The binder covered a largely helical surface of an anti-sigma factor antagonist from Rubrobacteraceae, where a patch of nonpolar side chains was bordered by serines and charged residues.

Target sequence: MDLHTAPKFQGAVERAAENESVGAVVVDLEEVAFMDSTALSSLMRSKDTLDQRGISLRLAAPSRAVERIFSVTGFQDYFDIFPSREAAIPA

Starting minibinder, 91 residues: MEREFRKLSKKFNKAAARILKKAKKASGKNLREQKEEKVFQLRVEYIPAAFAMMAVADAYGPGSPEVEAMLRRFARGLRKRMKKVEKEILN

Here is the predicted structure of the unmutated complex.
Amino acid sequence: MDLHTAPKFQGAVERAAENESVGAVVVDLEEVAFMDSTALSSLMRSKDTLDQRGISLRLAAPSRAVERIFSVTGFQDYFDIFPSREAAIPA
Amino acid sequence: MEREFRKLSKKFNKAAARILKKAKKASGKNLREQKEEKVFQLRVEYIPAAFAMMAVADAYGPGSPEVEAMLRRFARGLRKRMKKVEKEILN
Repeated sequence: MDLHTAPKFQGAVERAAENESVGAVVVDLEEVAFMDSTALSSLMRSKDTLDQRGISLRLAAPSRAVERIFSVTGFQDYFDIFPSREAAIPA
Repeated sequence: MEREFRKLSKKFNKAAARILKKAKKASGKNLREQKEEKVFQLRVEYIPAAFAMMAVADAYGPGSPEVEAMLRRFARGLRKRMKKVEKEILN
């Protein structure tokens, strides 16, 4: 997820939550090779929006580069991160 | 350098979590939500600053005196900002 896709990403997450009633939205990061400050900010705002609605935001399969960004910024403890999309799906 | 930045990020996120606990003690749902929003905005403000510091660290390399000085200045400013937000929450 790069800079020019971040606003579209946030909108897509919010629309997915409106279409689902399972109490969780899973964002698959497997194909996301990079995350800039705009993307991370958008992800935080999406989590805040979903939390206010009682919907958990779950992040799946972050790349090594994205995991490094979470680790260096300290946000790995803020997000619910899972090693795969299957693991992130609520039981 | 990355290790030093991770330590700052961890310290920031721990302080933000402590301030959030104080915000959650507010009487009344509206006041509590307003105070929680202030802490959320503090966390969002950190993101672009953290990315800027990572970019500076990459440009100068780890262990550079310039990067260490910038990190110390950043940490001082961050502490002042956190204290301001904490005072606003206690208000």

The target's nonpolar patch included L40, M44, I69, V72 and F75, with S37, R45, D48 and R68 around it. All structures and binding effects were computed with a model, and none was measured.

## Design 1: R43S

R43S scored far below the starting design, which remained the running best. The arginine, in binder helix 2, had rested against target Y78, and with serine the model could not place the binder reliably. A long side chain may have been needed to reach the target, although no dependable structure was available to support this.

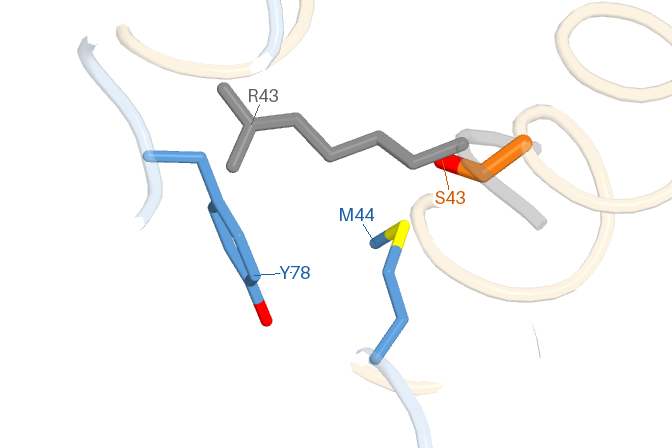
R43S laid onto the earlier pose near target M44 and Y78, with the old side chain gray, the new one orange and target residues blue. Each close-up shows one of several predicted models, with close polar atoms joined by dashes; the description keeps to bonds found in a majority of the models.

## Design 2: F5M

With F5M in helix 1, the design scored about level with the running best and was not kept. Methionine lay against target V72 as phenylalanine had, suggesting that this contact did not require an aromatic ring.

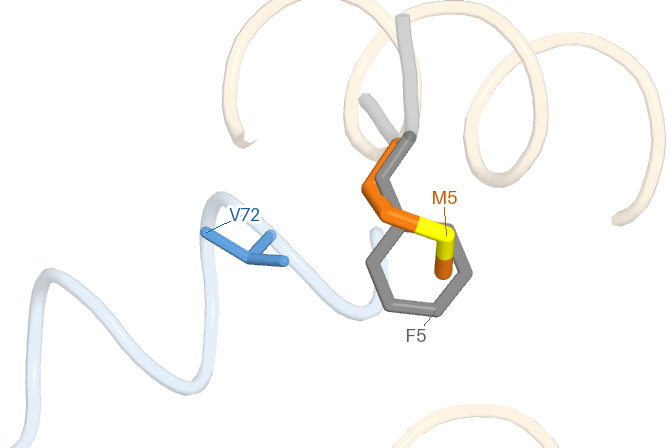
F5M beside target V72.

## Design 3: P48D

P48D, in helix 2, scored above the running best and was carried forward. Proline had only grazed target S37, whereas aspartate formed a hydrogen bond with it. Binder E37 also gained a salt bridge to target R45, and binder Y46 a hydrogen bond to the backbone of target T73. Contacts of binder R6 with target V72 and binder F40 with target D48 were lost. A carboxylate is a good partner for a serine hydroxyl, and removing a proline may also have eased strain in the helix.

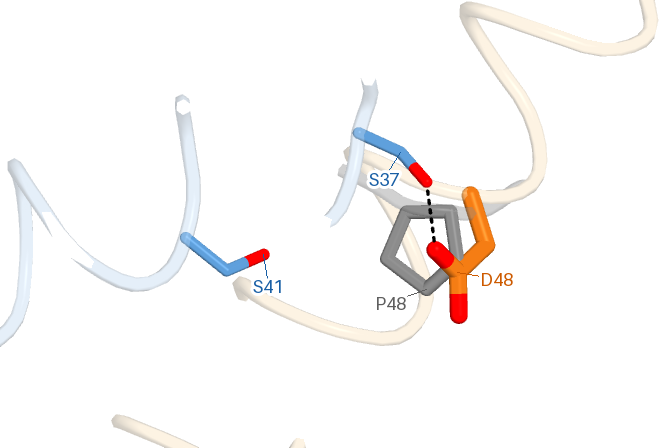
P48D with target S37 and S41.

## Design 4: I47A

The helix 2 replacement I47A scored below the running best and was dropped. Isoleucine had spanned target S37, L40, M44 and F75, of which alanine reached only F75. Binder A50 came against target T73, while binder Y46 lost its hydrogen bond there. A lone methyl group probably left the nonpolar patch underfilled.

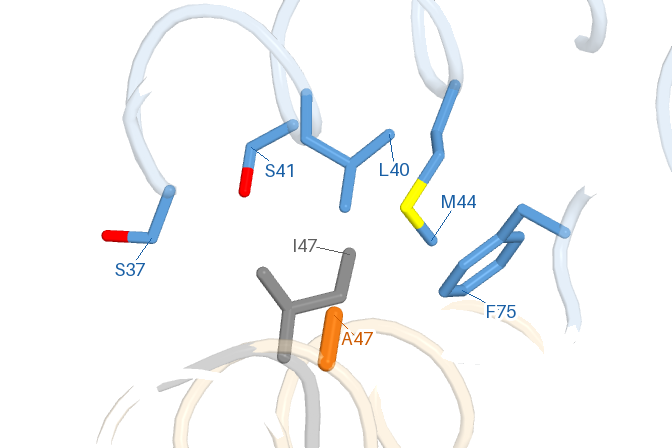
I47A among target S37, L40, S41, M44 and F75.

## Design 5: F5L

Carrying F5L, the next design scored above the running best and took its place. Leucine touched target V72, just as phenylalanine and methionine had, and the hydrogen bond from binder Y46 to target T73 disappeared. These contacts did not explain the gain.

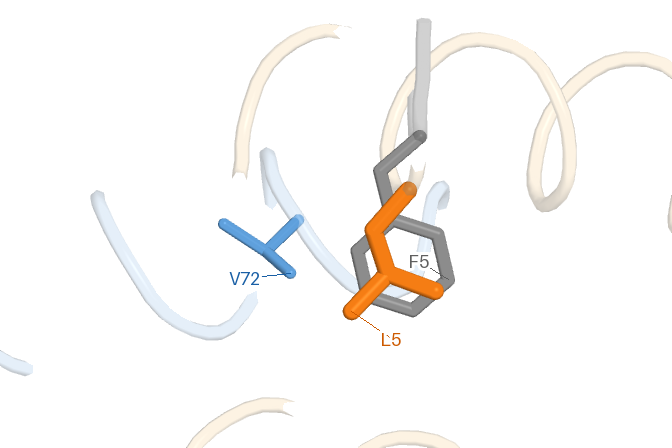
F5L beside target V72.

## Design 6: S9T/K22R

Together, the helix 1 replacements S9T/K22R scored far above the running best, and both were kept. Serine had hydrogen-bonded to the backbone of target V72 and touched target T73, but threonine made no lasting contact. Neither lysine nor arginine at binder position 22 engaged the target.

The binder shifted, so that its E2 and L5 left target V72 and its E2 lost a salt bridge to target R68. Binder Y46 settled against target T73 and F75 and regained its backbone hydrogen bond. In this pose, binder helix 3 lay along the target from R68 to D77. The gain may have come from the new placement, and could not be assigned to either replacement alone.

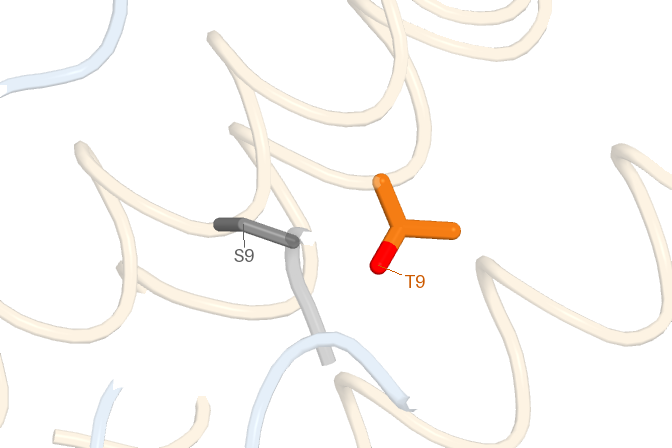
S9T with the old binder laid onto the new pose and no target residue near enough to draw.

## Design 7: A75V

A75V, in helix 3, scored far below the running best and was discarded. Alanine had sat against target V72, whereas valine had no stable partner. The pose moved: binder E2 and T9 met the target, but binder Y46 left target T73 and binder E68 lost its salt bridge to target R68. The branched side chain was probably too bulky for so close an approach.

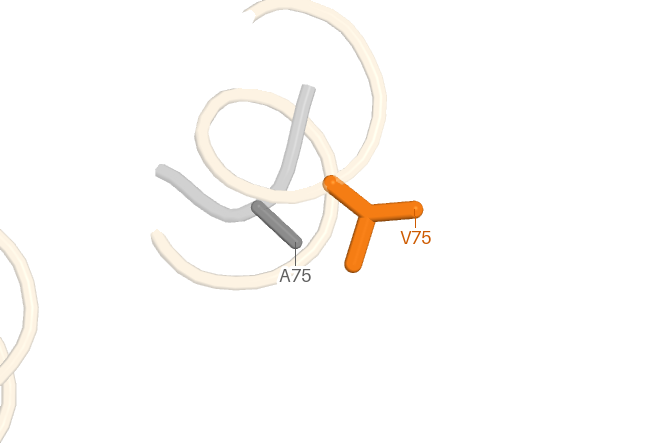
A75V with the old binder laid onto the new pose and no target residue in drawing range.

## Design 8: V67N

After V67N, the design scored much like the running best, which was retained. Neither residue at this helix 3 position held a contact with the target, consistent with the tolerance for a polar side chain.

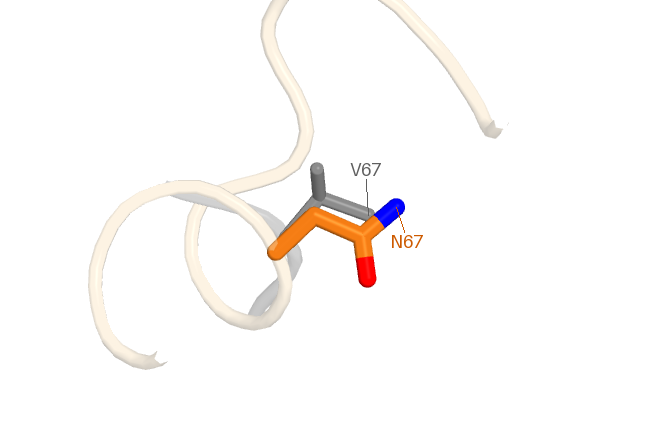
V67N, with no target residue close enough to show.

## Design 9: F40S

F40S, in helix 2, scored on a par with the running best and was not adopted. Phenylalanine had covered target M44 and R45, while serine only brushed M44. Binder I47 traded target M44 for S41, and the salt bridge from binder E37 to target R45 was lost. This group of contacts apparently added little to predicted binding.

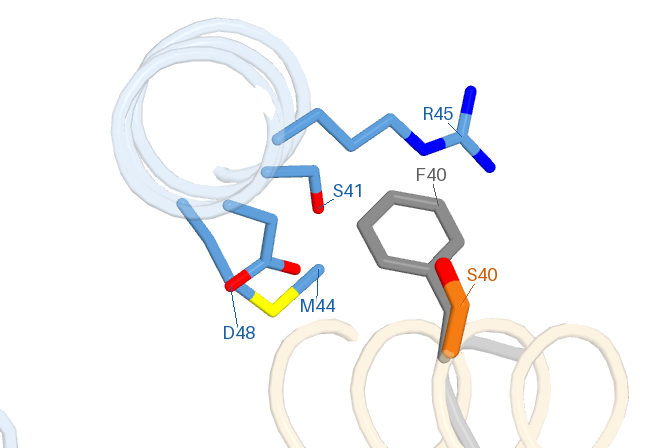
F40S with target S41, M44, R45 and D48.

## Design 10: R79F

The design with R79F in helix 3 scored about the same as the running best and did not displace it. Arginine had lain against target G74, hydrogen-bonded to its backbone and formed a salt bridge with target D77. Phenylalanine leaned on target F75 instead, and binder I47 lost touch with target M44. The new nonpolar contact may have offset the lost polar ones.

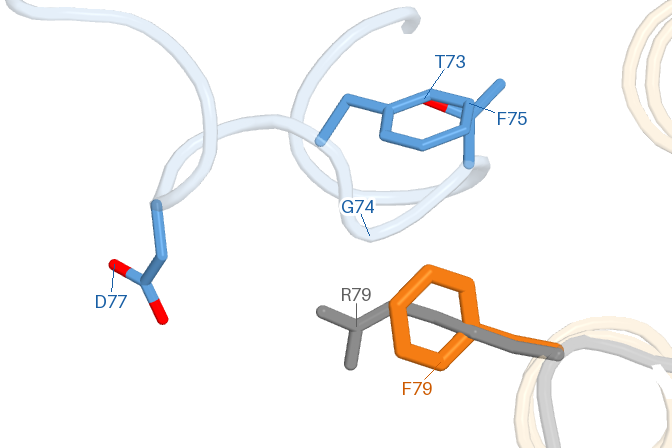
R79F near target T73, G74, F75 and D77.

## Design 11: R79K

At the same position, R79K scored far below the running best and was rejected. Lysine preserved the charge but held neither target G74 nor D77. The binder shifted, gaining contacts through its E2, T9 and I47 while losing those of its Y46 with target T73 and its E68 with target R68. Given the phenylalanine result, staying in contact here seemed to matter more than charge, perhaps helped by a broad, flat side-chain group.

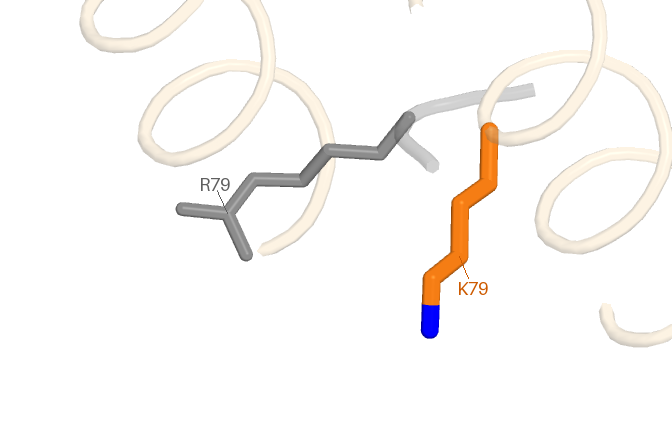
R79K with the old binder laid onto the new pose and no target residue near enough to show.

## Design 12: F40Q

F40Q scored roughly level with the running best and was set aside. Glutamine only skimmed target M44, R45 and D48, giving up the ring's closer packing, and binder E37 and I47 changed as they had with serine. This again suggested that the ring was dispensable.

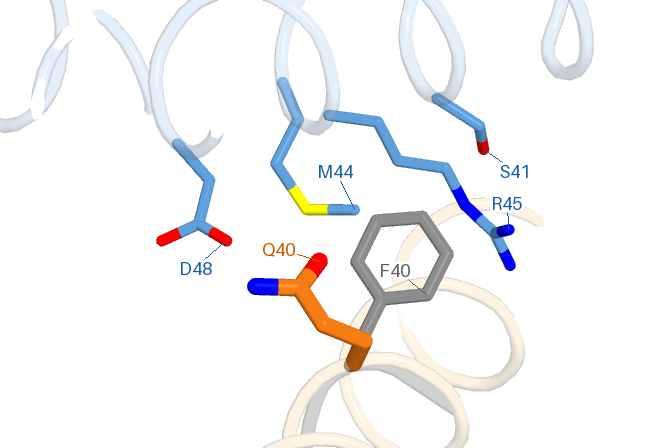
F40Q with target S41, M44, R45 and D48.

## Design 13: I47Y

With I47Y, the design scored far below the running best and was not kept. Tyrosine still met target L40, M44 and F75 but exchanged target S37 for T73, and the neighbouring binder Y46 lost contact with target F75. The larger, more polar ring may have crowded the patch. Together with I47A, this pointed to a need for a medium-sized nonpolar side chain.

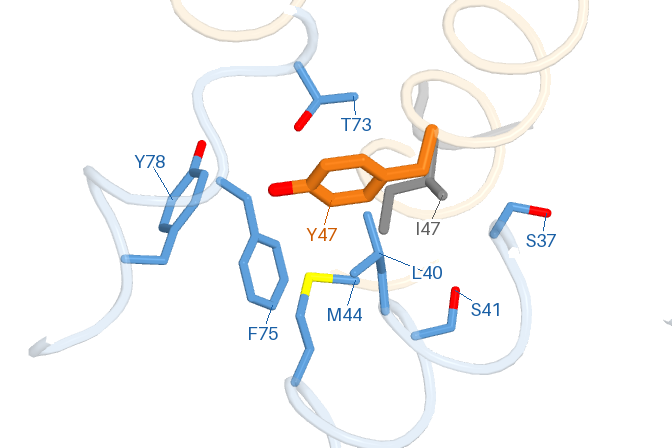
I47Y among target S37, L40, S41, M44, T73, F75 and Y78.

## Design 14: V67N/A75V

The pair V67N/A75V scored far below the running best, and neither replacement was retained. Binder position 67 stayed clear of the target, while position 75 again lost target V72 and the pose shifted. Binder E2 and L5 returned to the target, but binder Y46 left target T73 and binder M54 left target I69. The single replacements implicated A75V as the likely cause.

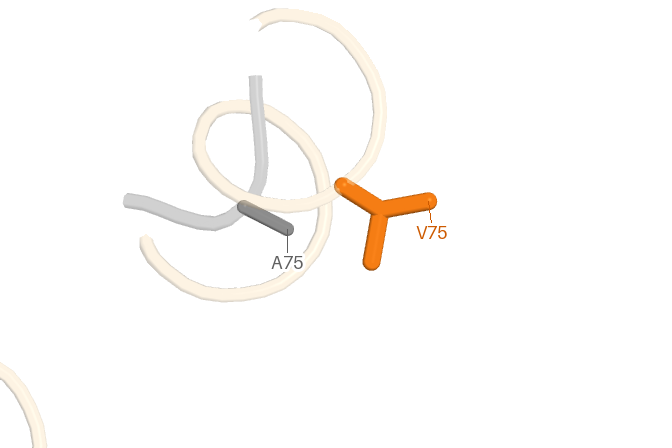
A75V with the old binder laid onto the new pose and no target residue close enough to draw.

## Design 15: L71Q

L71Q, in helix 3, scored below the running best and was dropped. Leucine had nestled against target V72, which glutamine hardly reached, and binder M54 parted from target I69. A polar amide was probably a poor match for this nonpolar surface.

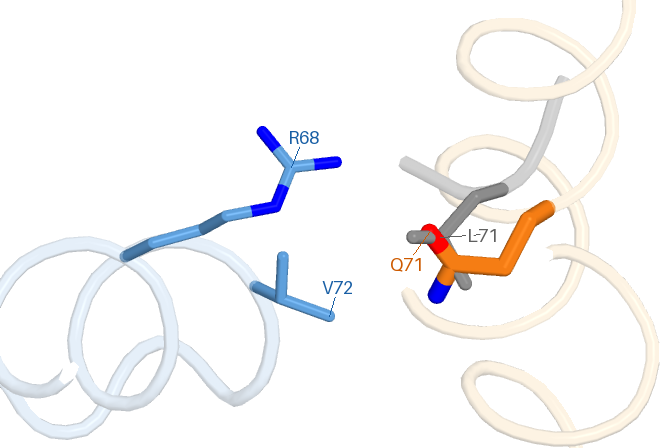
L71Q beside target R68 and V72.

## Design 16: Y46F/D58E

In helix 2, Y46F/D58E scored about even with the running best, which stayed in place. Phenylalanine kept the packing against target T73 and F75 but, lacking a hydroxyl, lost the backbone hydrogen bond. Glutamate did not maintain aspartate's salt bridge to target R68, and binder M54 lost target I69. Neither polar contact appeared essential, although opposing effects of the two replacements could not be excluded.

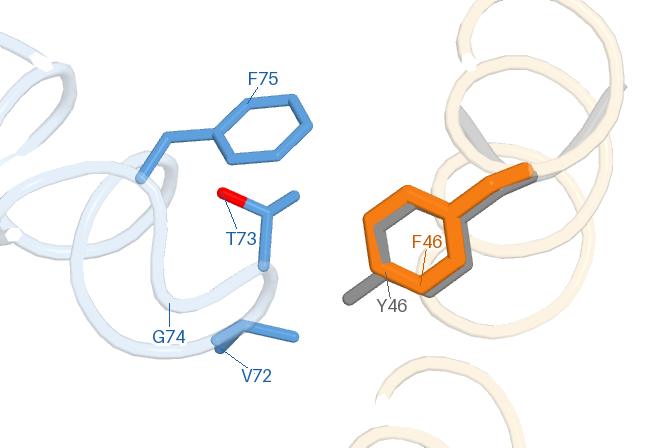
Y46F with target V72, T73, G74 and F75.

## Overall best design

Design 6 was the best overall. It carried F5L/S9T/K22R/P48D, scored far above the start and had a confidently predicted interface formed by helices 2 and 3.

Final sequence: MERELRKLTKKFNKAAARILKRAKKASGKNLREQKEEKVFQLRVEYIDAAFAMMAVADAYGPGSPEVEAMLRRFARGLRKRMKKVEKEILN

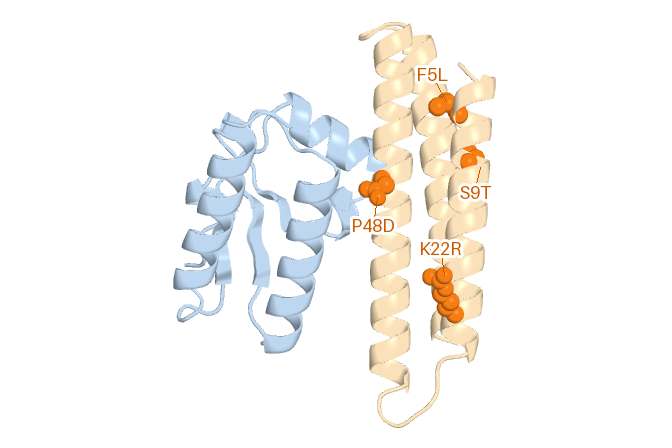
The final complex, with the target pale blue, the binder pale orange and side chains that differ from the start as orange spheres.

The predictions favored a binder that fitted the target's nonpolar patch closely. This meant a medium-sized hydrophobe at binder position 47 against target L40, M44 and F75, with leucine at binder position 71 and a small alanine at 75 against target V72. They also favored keeping the long binder R43, which ended up against target M44, and placing aspartate at binder position 48 to bond with target S37. Binder position 79 did best with arginine reaching target G74 and D77, or phenylalanine on target F75.

An aromatic ring at binder position 46 covered target T73 and F75, and binder F51 and M54 added nonpolar packing, although those two were never varied. Binder positions 40 and 67 tolerated polar residues. In the binder, the predictions argued against serine at 43, alanine or tyrosine at 47, glutamine at 71, valine at 75 and lysine at 79. The last two showed that even a seemingly conservative replacement could unseat the modelled pose.